# Side-chain edits to a minibinder against YbeY

The target was the endoribonuclease YbeY from *Candidatus* Kinetoplastibacterium, and the binder was a 77-residue miniprotein.

Target sequence: MNSNQKNNKTSIKLNFQYEDKNIFITEKLLRTWVKKSINISFLHCPYICNKISLNIRIVDEREIRELNRTFRKKDNGTNVITFEYGIENGCLSGDIIICFSIVKIEAIQQKKTFQDHAAHITIHGVLHALGFDHLNSEDAVKMESMEIEILNKFNIKNPYL

Starting binder: MDIYEALPLKKPNFLIVYHEVLKLVRELKGKKVSKEEIKEIAKEYVEVARKFGILDTDKSDEEVLDRLADAIIKKLQ

A model of the two together, with the target as the first chain:
């Protein structure tokens, strides 16, 4: 009996860094959202890589404003910053920085629950790190459709209605 | 000395400083710039990397910046 029919599976490495004194969303919940985002996106757009390596850094408002100033040179009210590094040596990598205190303020303003909005912003950042974008209307529809599908797995309503 | 040696970053995270330095090299290609001008442009990147704890060295920010500027100049040649 030959047992080398093992799944040729992309390995996933997630590193979570909490640099905010307040814990708004637990690492366990973040990991769940991130893993679901990777899995669903892979079903629709398989990556040509052996490994996915994402760093997720949770920061306060002071840090995310400084990162945005230094590395983006322009901002649009920054709840999340994504640095997409693409695939090198079979490894797709990216950095995702999230400020949940800003997300909380946005949720109040948009009349959404904090957890629903936090899930959406996290999923959005992960998809950007995986190479999705909003550069044109076709890409925007594709990315938004992916976000809606992932959010639906968590019983979160379509945020684009 | 290459840019990776001049700017030692903690692994496995936060390659952003390296990517921004590579963008700077591309922007400076074909321009006449002094070491002092390069240090002034790159200073903020080194300071922010240290502040956020992603710079993996005991060297001072000034020493890192001096080494980084030399590495950038070499890459432009």
């Amino acid at each position: 009996m030959n047992s080398n029919q093992k799944n040729n599976k992309t390995s996933i490495k997630l590193n979570f860094q909490y640099e905010d004194k307040n814990i708004f969303i637990t690492e366990k919940l973040l990991r769940t959202w991130v893993k679901k985002s990777i899995n669903i996106s892979f079903l629709h757009c398989p990556y040509i890589c052996n490994k996915i390596s994402l760093n997720i850094r949770i920061v306060d408002e002071r840090e995310i404003r400084e990162l945005n100033r230094t590395f983006r040179k322009k901002d649009n009210g920054t709840n999340v910053i994504t640095f997409e590094y693409g695939i090198e040596n079979g490894c797709l990598s990216g950095d995702i920085i999230i400020c949940f205190s800003i997300v909380k303020i946005e949720a109040i303003q948009q009349k959404k629950t904090f957890q629903d909005h936090a899930a959406h912003i996290t999923i959005h950042g992960v998809l950007h790190a995986l190479g999705f974008d909003h550069l044109n209307s076709e890409d925007a529809v594709k990315m938004e459709s992916m976000e809606i599908e992932i959010l639906n797995k968590f019983n979160i309503k379509n945020p684009y209605l | 000395m290459d840019i990776y040696e001049a700017l030692p970053l903690k692994k496995p995270n936060f390659l952003i400083v390296y990517h921004e330095v590579l963008k700077l090299v591309r922007e400076l290609k074909g321009k006449k710039v002094s070491k002092e001008e390069i240090k002034e442009i790159a200073k903020e990147y080194v300071e922010v990397a240290r502040k956020f704890g992603i710079l993996d060295t005991d060297k001072s920010d000034e020493e890192v910046l001096d080494r980084l500027a030399d590495a950038i100049i070499k890459k432009l040649q």

The target site spanned strands bearing Asn15, Gln17, Asn55, Arg57, Phe83, Tyr85, Asp95 and Ile97, and a helical face bearing Glu63, Glu66, Leu67, Thr70 and Phe71. The binder met it with its first two helices and neighbouring loops. All structures and binding effects here were computed, and would need confirmation by experiment. Each design was built on, and compared with, the best one so far, termed the baseline.

## L15F

L15F was predicted to be neutral, and the baseline stood. In the binder's first helix, Leu15 had rested against target Tyr85 and hydrogen-bonded through its backbone to target Asp95. The phenylalanine design could not be placed reliably, so its tolerance of the ring remained doubtful.

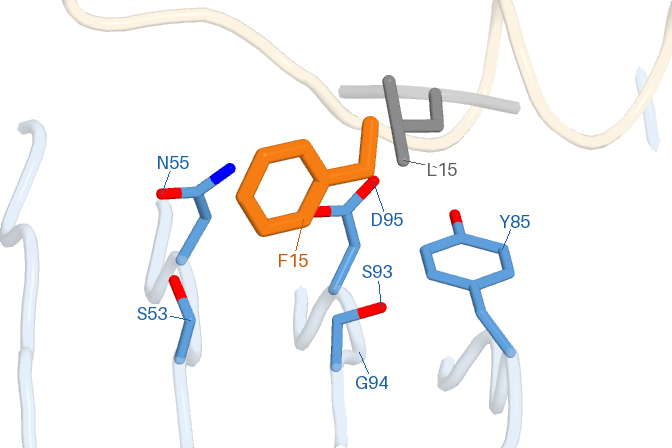
L15F near target Tyr85 and Asp95, with the old side chain gray, the new one orange and target residues blue. Each close-up shows one of several predicted models, with close polar atoms joined by dashes; the text goes by what most predictions agree on, which may be fewer bonds.

## P12Y and E20H

This pair ranked far higher and became the baseline. Binder loop residue Pro12 had only grazed target Asn15 and Asn55, whereas tyrosine packed against Asn15. In the first helix, His20 kept the glutamate's contact with target Phe71, and an uncharged ring may suit that aromatic neighbour better. Elsewhere, binder Ile54 reached target Arg57, and binder Glu44 and Lys75 formed salt bridges with target Lys73 and Glu88, respectively, although binder Phe14 left target Ile97. Neither edit could be credited alone.

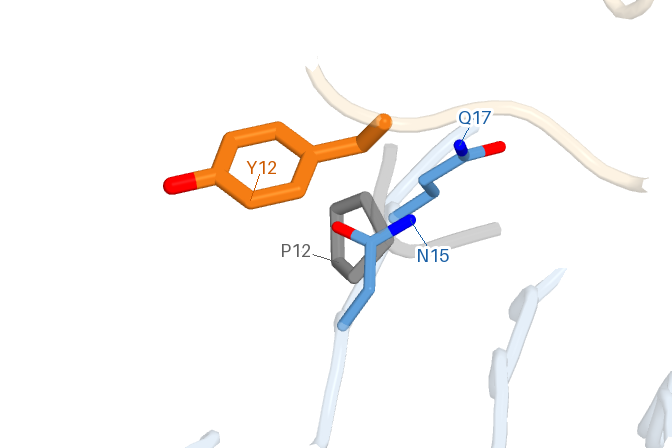
P12Y beside target Asn15 and Gln17.

## F14N, V17I and I54Y

Together these edits were predicted to be strongly deleterious. Binder Phe14 had no persistent contact in the baseline, and asparagine merely brushed target Arg57. Ile17 loosened the valine's packing on target Phe71. In the loop after the second helix, Tyr54 retained the isoleucine's contacts with target Arg57 and Leu67 and added a hydrogen bond to Glu63. However, binder Phe52 lost its backbone bond to Arg57 and Lys75 its salt bridge, which may have outweighed that addition.

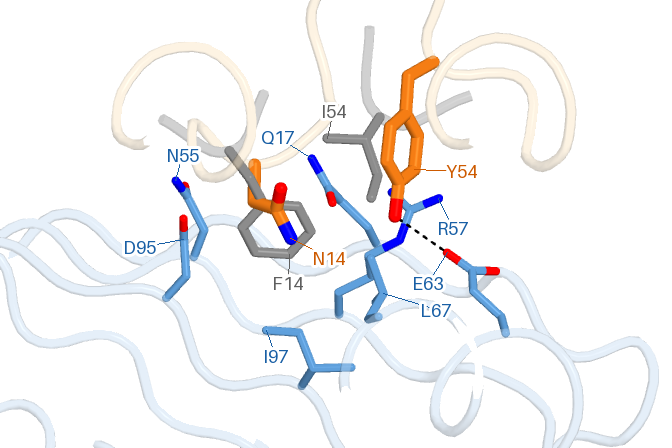
I54Y and F14N among target Asn55, Arg57, Glu63 and Leu67.

## F14Y and I54L

These loop edits were expected to hurt considerably. One added a hydroxyl to the unengaged binder Phe14, and the other moved the branch point of a side chain lying against target Arg57 and Leu67. No dependable binding geometry emerged to show which mattered.

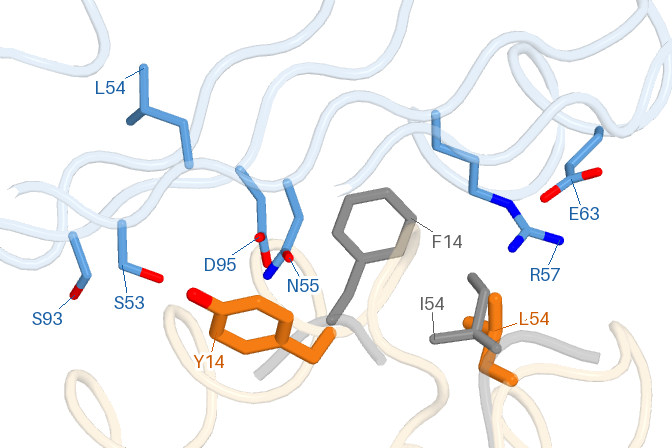
F14Y and I54L near target Asn55, Arg57, Glu63 and Asp95.

## Y12K, Y45R and F52E

This design ranked far lower. It exchanged three binder aromatics for charges: Tyr12 had contacted target Asn15, Tyr45 had covered Thr70 and Phe71, and Phe52 had lain against Glu63 and Glu66. Lost packing and repulsion between glutamates were plausible causes, but the complex was too uncertain to confirm either.

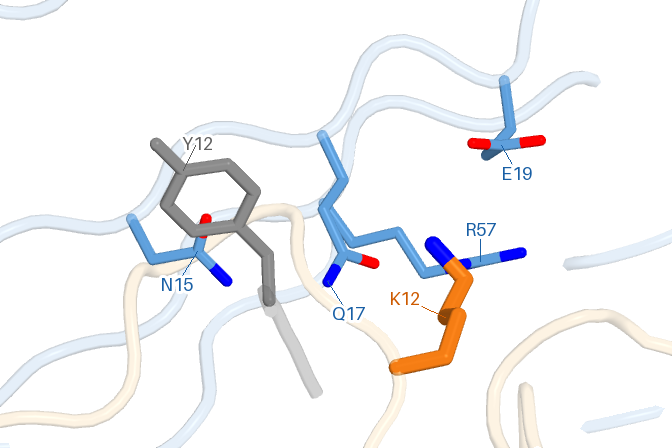
Y12K near target Asn15, Gln17 and Glu19.

## F14Y, H19Y and F52W

Enlarging these three rings was predicted to destabilize the complex greatly. Binder Phe14 had been unengaged, while His19 had met target Tyr85 and Phe52 had sat against the target helix. Crowding was possible, although without a reliable placement no single edit could be blamed.

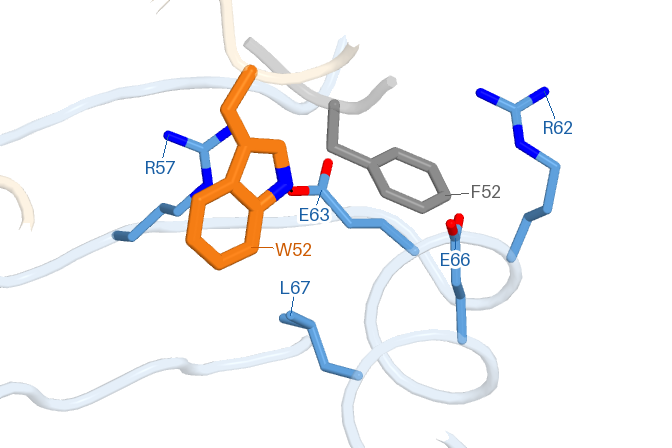
F52W beside target Arg57, Glu63 and Glu66.

## F52S and I54V

A large deleterious effect was predicted for this pair, and the binder's position became uncertain. Both edits shortened side chains, probably removing packing around target Arg57, Glu63, Glu66 and Leu67.

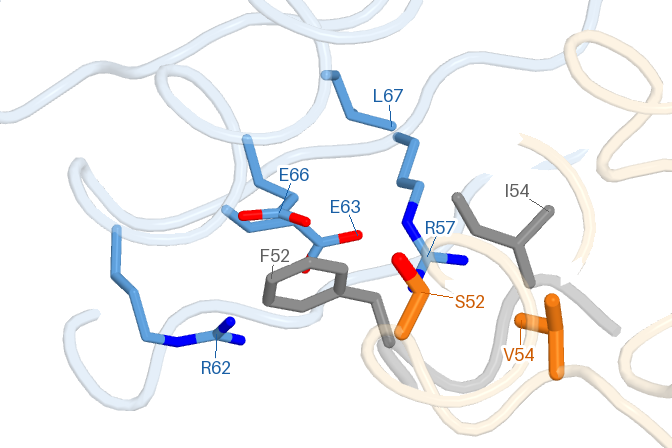
F52S and I54V near target Arg57, Glu63, Glu66 and Leu67.

## V48E

V48E alone ranked far below the baseline. Binder Val48, in the second helix, had packed against target Thr70. The new design had no well-defined pose, but a longer, charged side chain would plausibly be costly to bury there, particularly near target Glu66.

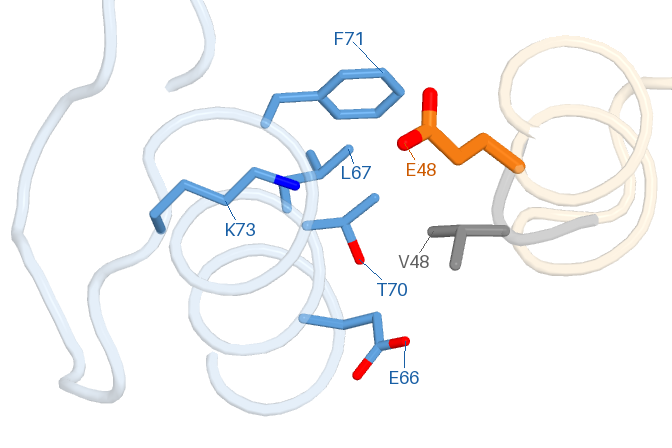
V48E near target Glu66, Thr70 and Phe71.

## L15V

L15V was expected to hurt substantially. Valine still touched target Tyr85 and made a backbone bond to Asp95, while binder His20 gained a bond to the backbone of target Phe71 and binder Lys75 lost its salt bridge. These contacts did not explain so large an effect. Valine's shorter reach and poorer helix propensity may have contributed.

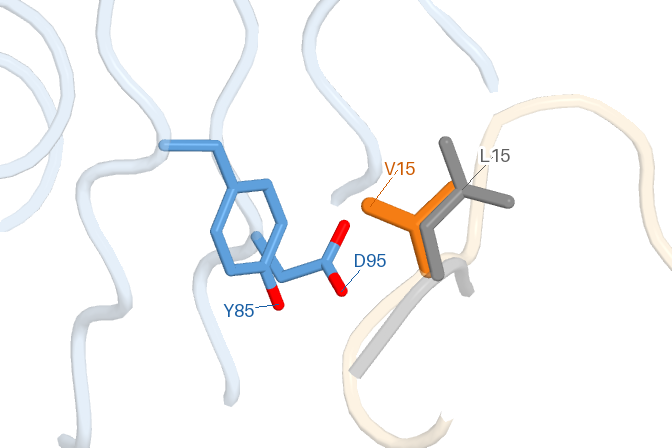
L15V beside target Tyr85 and Asp95.

## F14G

Glycine at binder position 14 was predicted to be highly destabilizing, and left no credible pose. Since Phe14 had lacked a stable target contact, the cost may have come from a more flexible loop or the loss of nonpolar bulk.

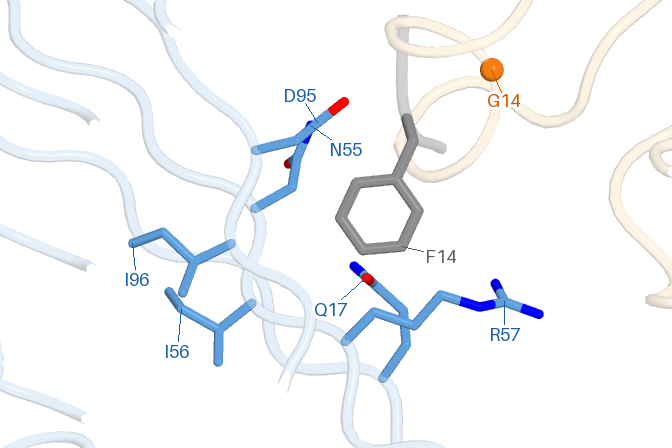
F14G near target Asn55, Arg57 and Asp95.

## F14L

F14L was predicted to be beneficial and was carried forward. Where phenylalanine had failed to settle, leucine packed against target Asn55, Arg57, Asp95 and Ile97. Its compact, branched side chain apparently fitted between Ile97 and the carbon portions of the polar residues, showing how a largely polar surface can offer a hydrophobic seat.

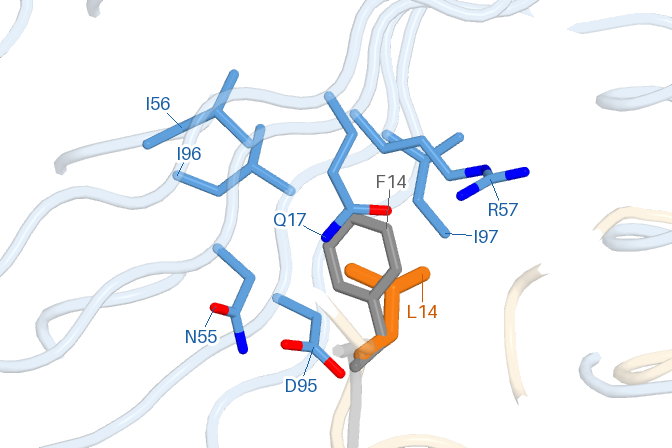
F14L among target Asn55, Arg57, Asp95 and Ile97.

## Y12P, N13S and K59L

These edits ranked higher and formed the new baseline. The restored binder Pro12 kept contact with target Asn15 but gave up the tyrosine's packing and backbone bond with Gln17. Ser13 now made a backbone bond to Gln17, whereas Asn13 had bonded to target Asn55. Binder Lys11 gained a salt bridge to target Glu19, and position 59 had no lasting target contact before or after. The loop may have seated better, though the contributions were inseparable. Tyr12 was evidently dispensable in this setting.

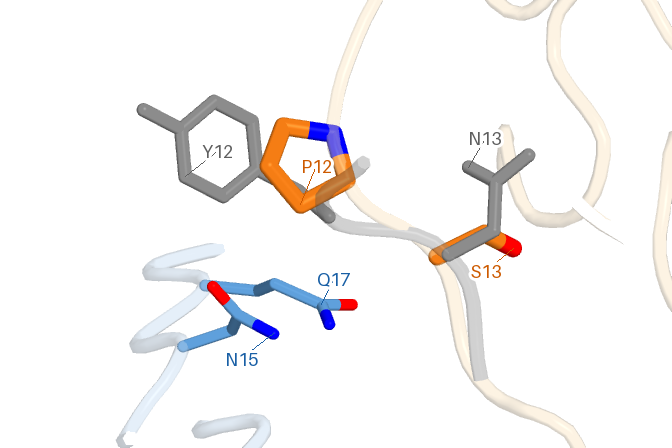
Y12P and N13S beside target Asn15 and Gln17.

## L15H and E44D

The combination was predicted to be deleterious. Binder His15 only skimmed target Tyr85 and Asp95, losing the leucine's packing and backbone bond. Asp44 lost the glutamate's marginal contact with target Thr70. Position 15 seemed the likelier cause, and a new salt bridge from binder Lys51 to target Glu66 did not compensate.

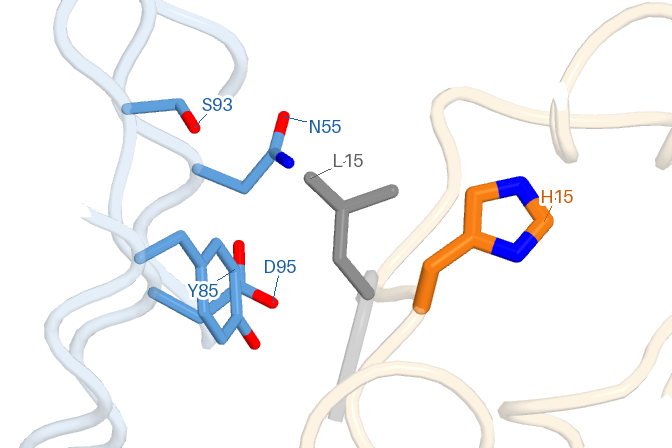
L15H near target Tyr85 and Asp95.

## L14F and I54K

This design ranked much lower. Phenylalanine at binder position 14 again found no stable contact, while Lys54 traded packing on target Arg57 and Leu67 for salt bridges to Glu19 and Glu63. Binder Lys11 lost its own bridge to Glu19, and binder Leu15 and Ile16 lost their backbone bonds to target Asp95. The new charge pairs appeared a poor exchange.

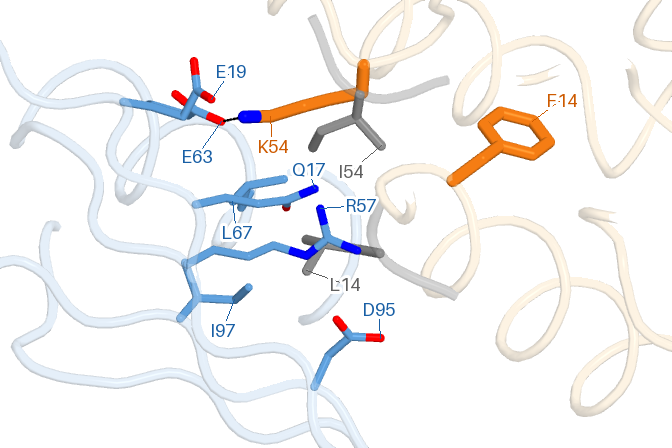
I54K and L14F among target Glu19, Arg57, Glu63 and Asp95.

## L14Y and H19D

Marked destabilization was predicted for this pair. Binder Tyr14 lay against target Asn55 and Asp95, leaving the leucine's contacts with Arg57 and Ile97, while Asp19 still touched target Tyr85. Binder Ile16 lost its backbone bond to Asp95, and binder Lys11 approached the like-charged target Arg57. A ring at position 14 may have displaced the loop, though the aspartate could also have contributed.

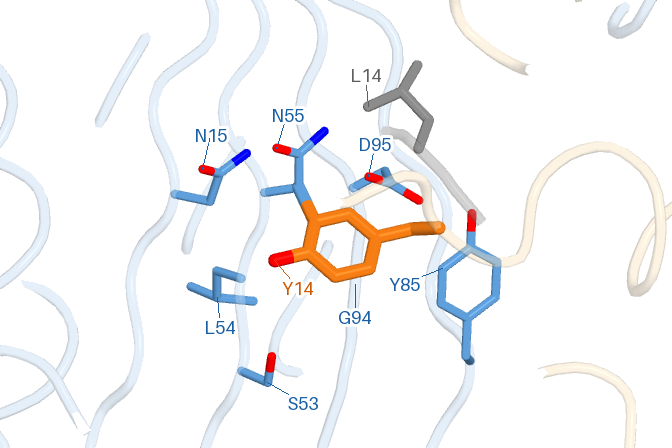
L14Y near target Asn55, Tyr85 and Asp95.

## V48T and K75Y

These edits were predicted to be neutral and were not kept. Binder Thr48, similar in shape to valine, preserved the contact with target Thr70. In the third helix, Tyr75 replaced the salt bridge to target Glu88 with packing, and binder Lys51 paired with target Glu66. Barring offsetting effects, the Lys75 bridge seemed replaceable.

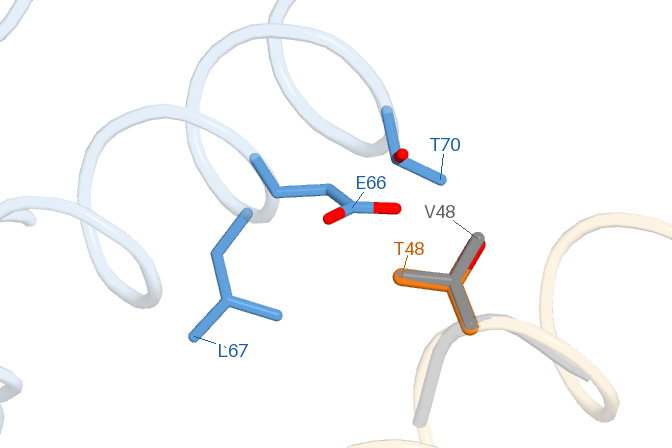
V48T beside target Glu66, Leu67 and Thr70.

## H19F

H19F left the ranking essentially unchanged, and histidine was retained. Both rings packed against target Tyr85, suggesting that the polar atoms of binder His19 added little.

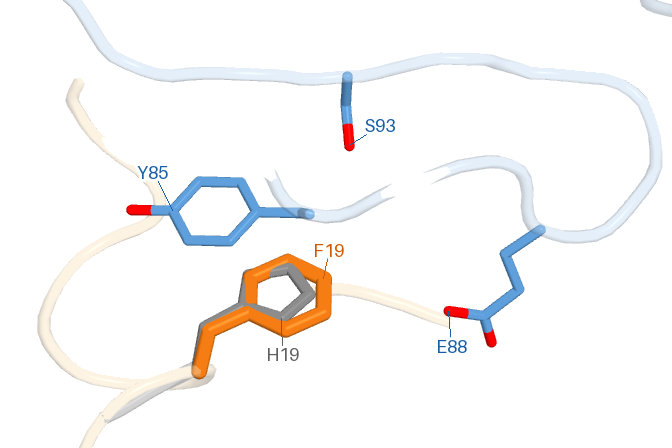
H19F beside target Tyr85 and Glu88.

## F52Y

F52Y was expected neither to help nor to hurt, so the baseline remained. Binder Tyr52 kept the backbone bond to target Arg57 and the packing on Glu63 and Glu66, and added a hydrogen bond to Glu66, which binder Val48 and Lys51 also now contacted. The new polar interactions may only have repaid the cost of displacing water.

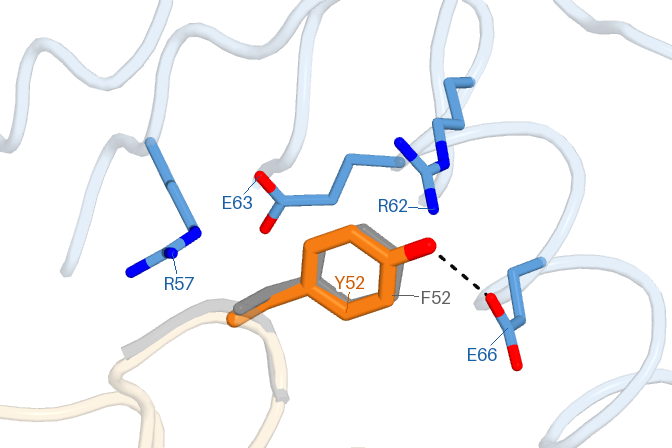
F52Y near target Arg57, Glu63 and Glu66.

## L14M and F52A

This pair was predicted to be severely deleterious. Binder Met14 held none of the leucine's contacts. Ala52 kept the backbone bond to target Arg57 and touched Glu63 but no longer reached Glu66, and binder Val17 left target Phe71. Lost packing at either edited position could have been responsible.

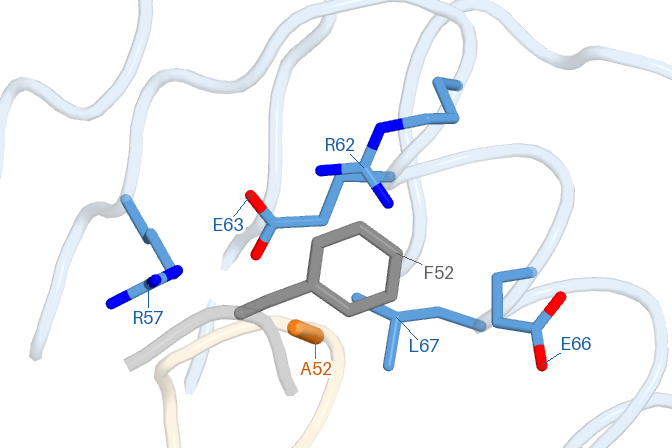
F52A near target Arg57, Glu63 and Glu66.

## The final design

The best design carried N13S, F14L, E20H and K59L, with proline restored at position 12. It ranked far above the start, and its interface was predicted with confidence.

Final binder: MDIYEALPLKKPSLLIVYHHVLKLVRELKGKKVSKEEIKEIAKEYVEVARKFGILDTDLSDEEVLDRLADAIIKKLQ

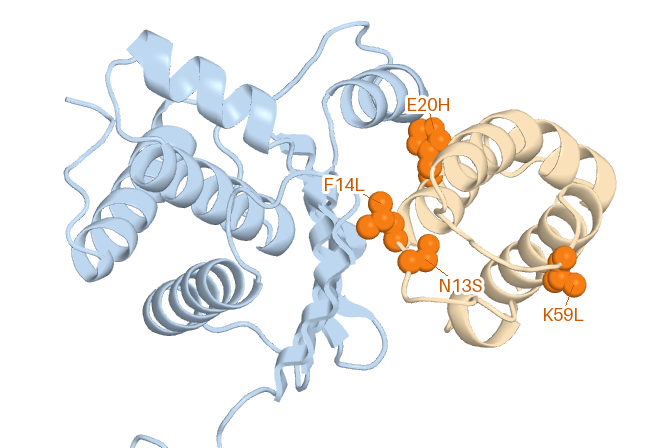
The final complex, with the target pale blue, the binder pale orange and side chains that differ from the start as orange spheres.

## What the predictions favored

On the target's strands, the predictions favored leucine at binder position 14, seated against Arg57, Asp95 and Ile97. This was the only gain isolated to one edit. Leucine also suited position 15, against target Tyr85, where valine fared much worse and phenylalanine was neutral but uncertain. Backbone bonds from binder residues 13, 15 and 16 to target Gln17 and Asp95 accompanied this packing, and either histidine or phenylalanine served at position 19.

On the helical face, the favored binder surrounded target Phe71 with Ile16, Val17, His20 and Tyr45, and met Thr70 with a small, uncharged residue at position 48. Position 52 accepted phenylalanine or tyrosine against target Glu63 and Glu66. Isoleucine at position 54 covered target Arg57 and Leu67, and every design replacing it ranked far lower, although always with other edits present.

The predictions argued against glycine or aromatic rings at binder position 14, valine at 15 and glutamate at 48, and, less directly, against shrinking residue 52. Overall, they favored closely fitted packing and intact backbone hydrogen bonds over additional polar side-chain contacts.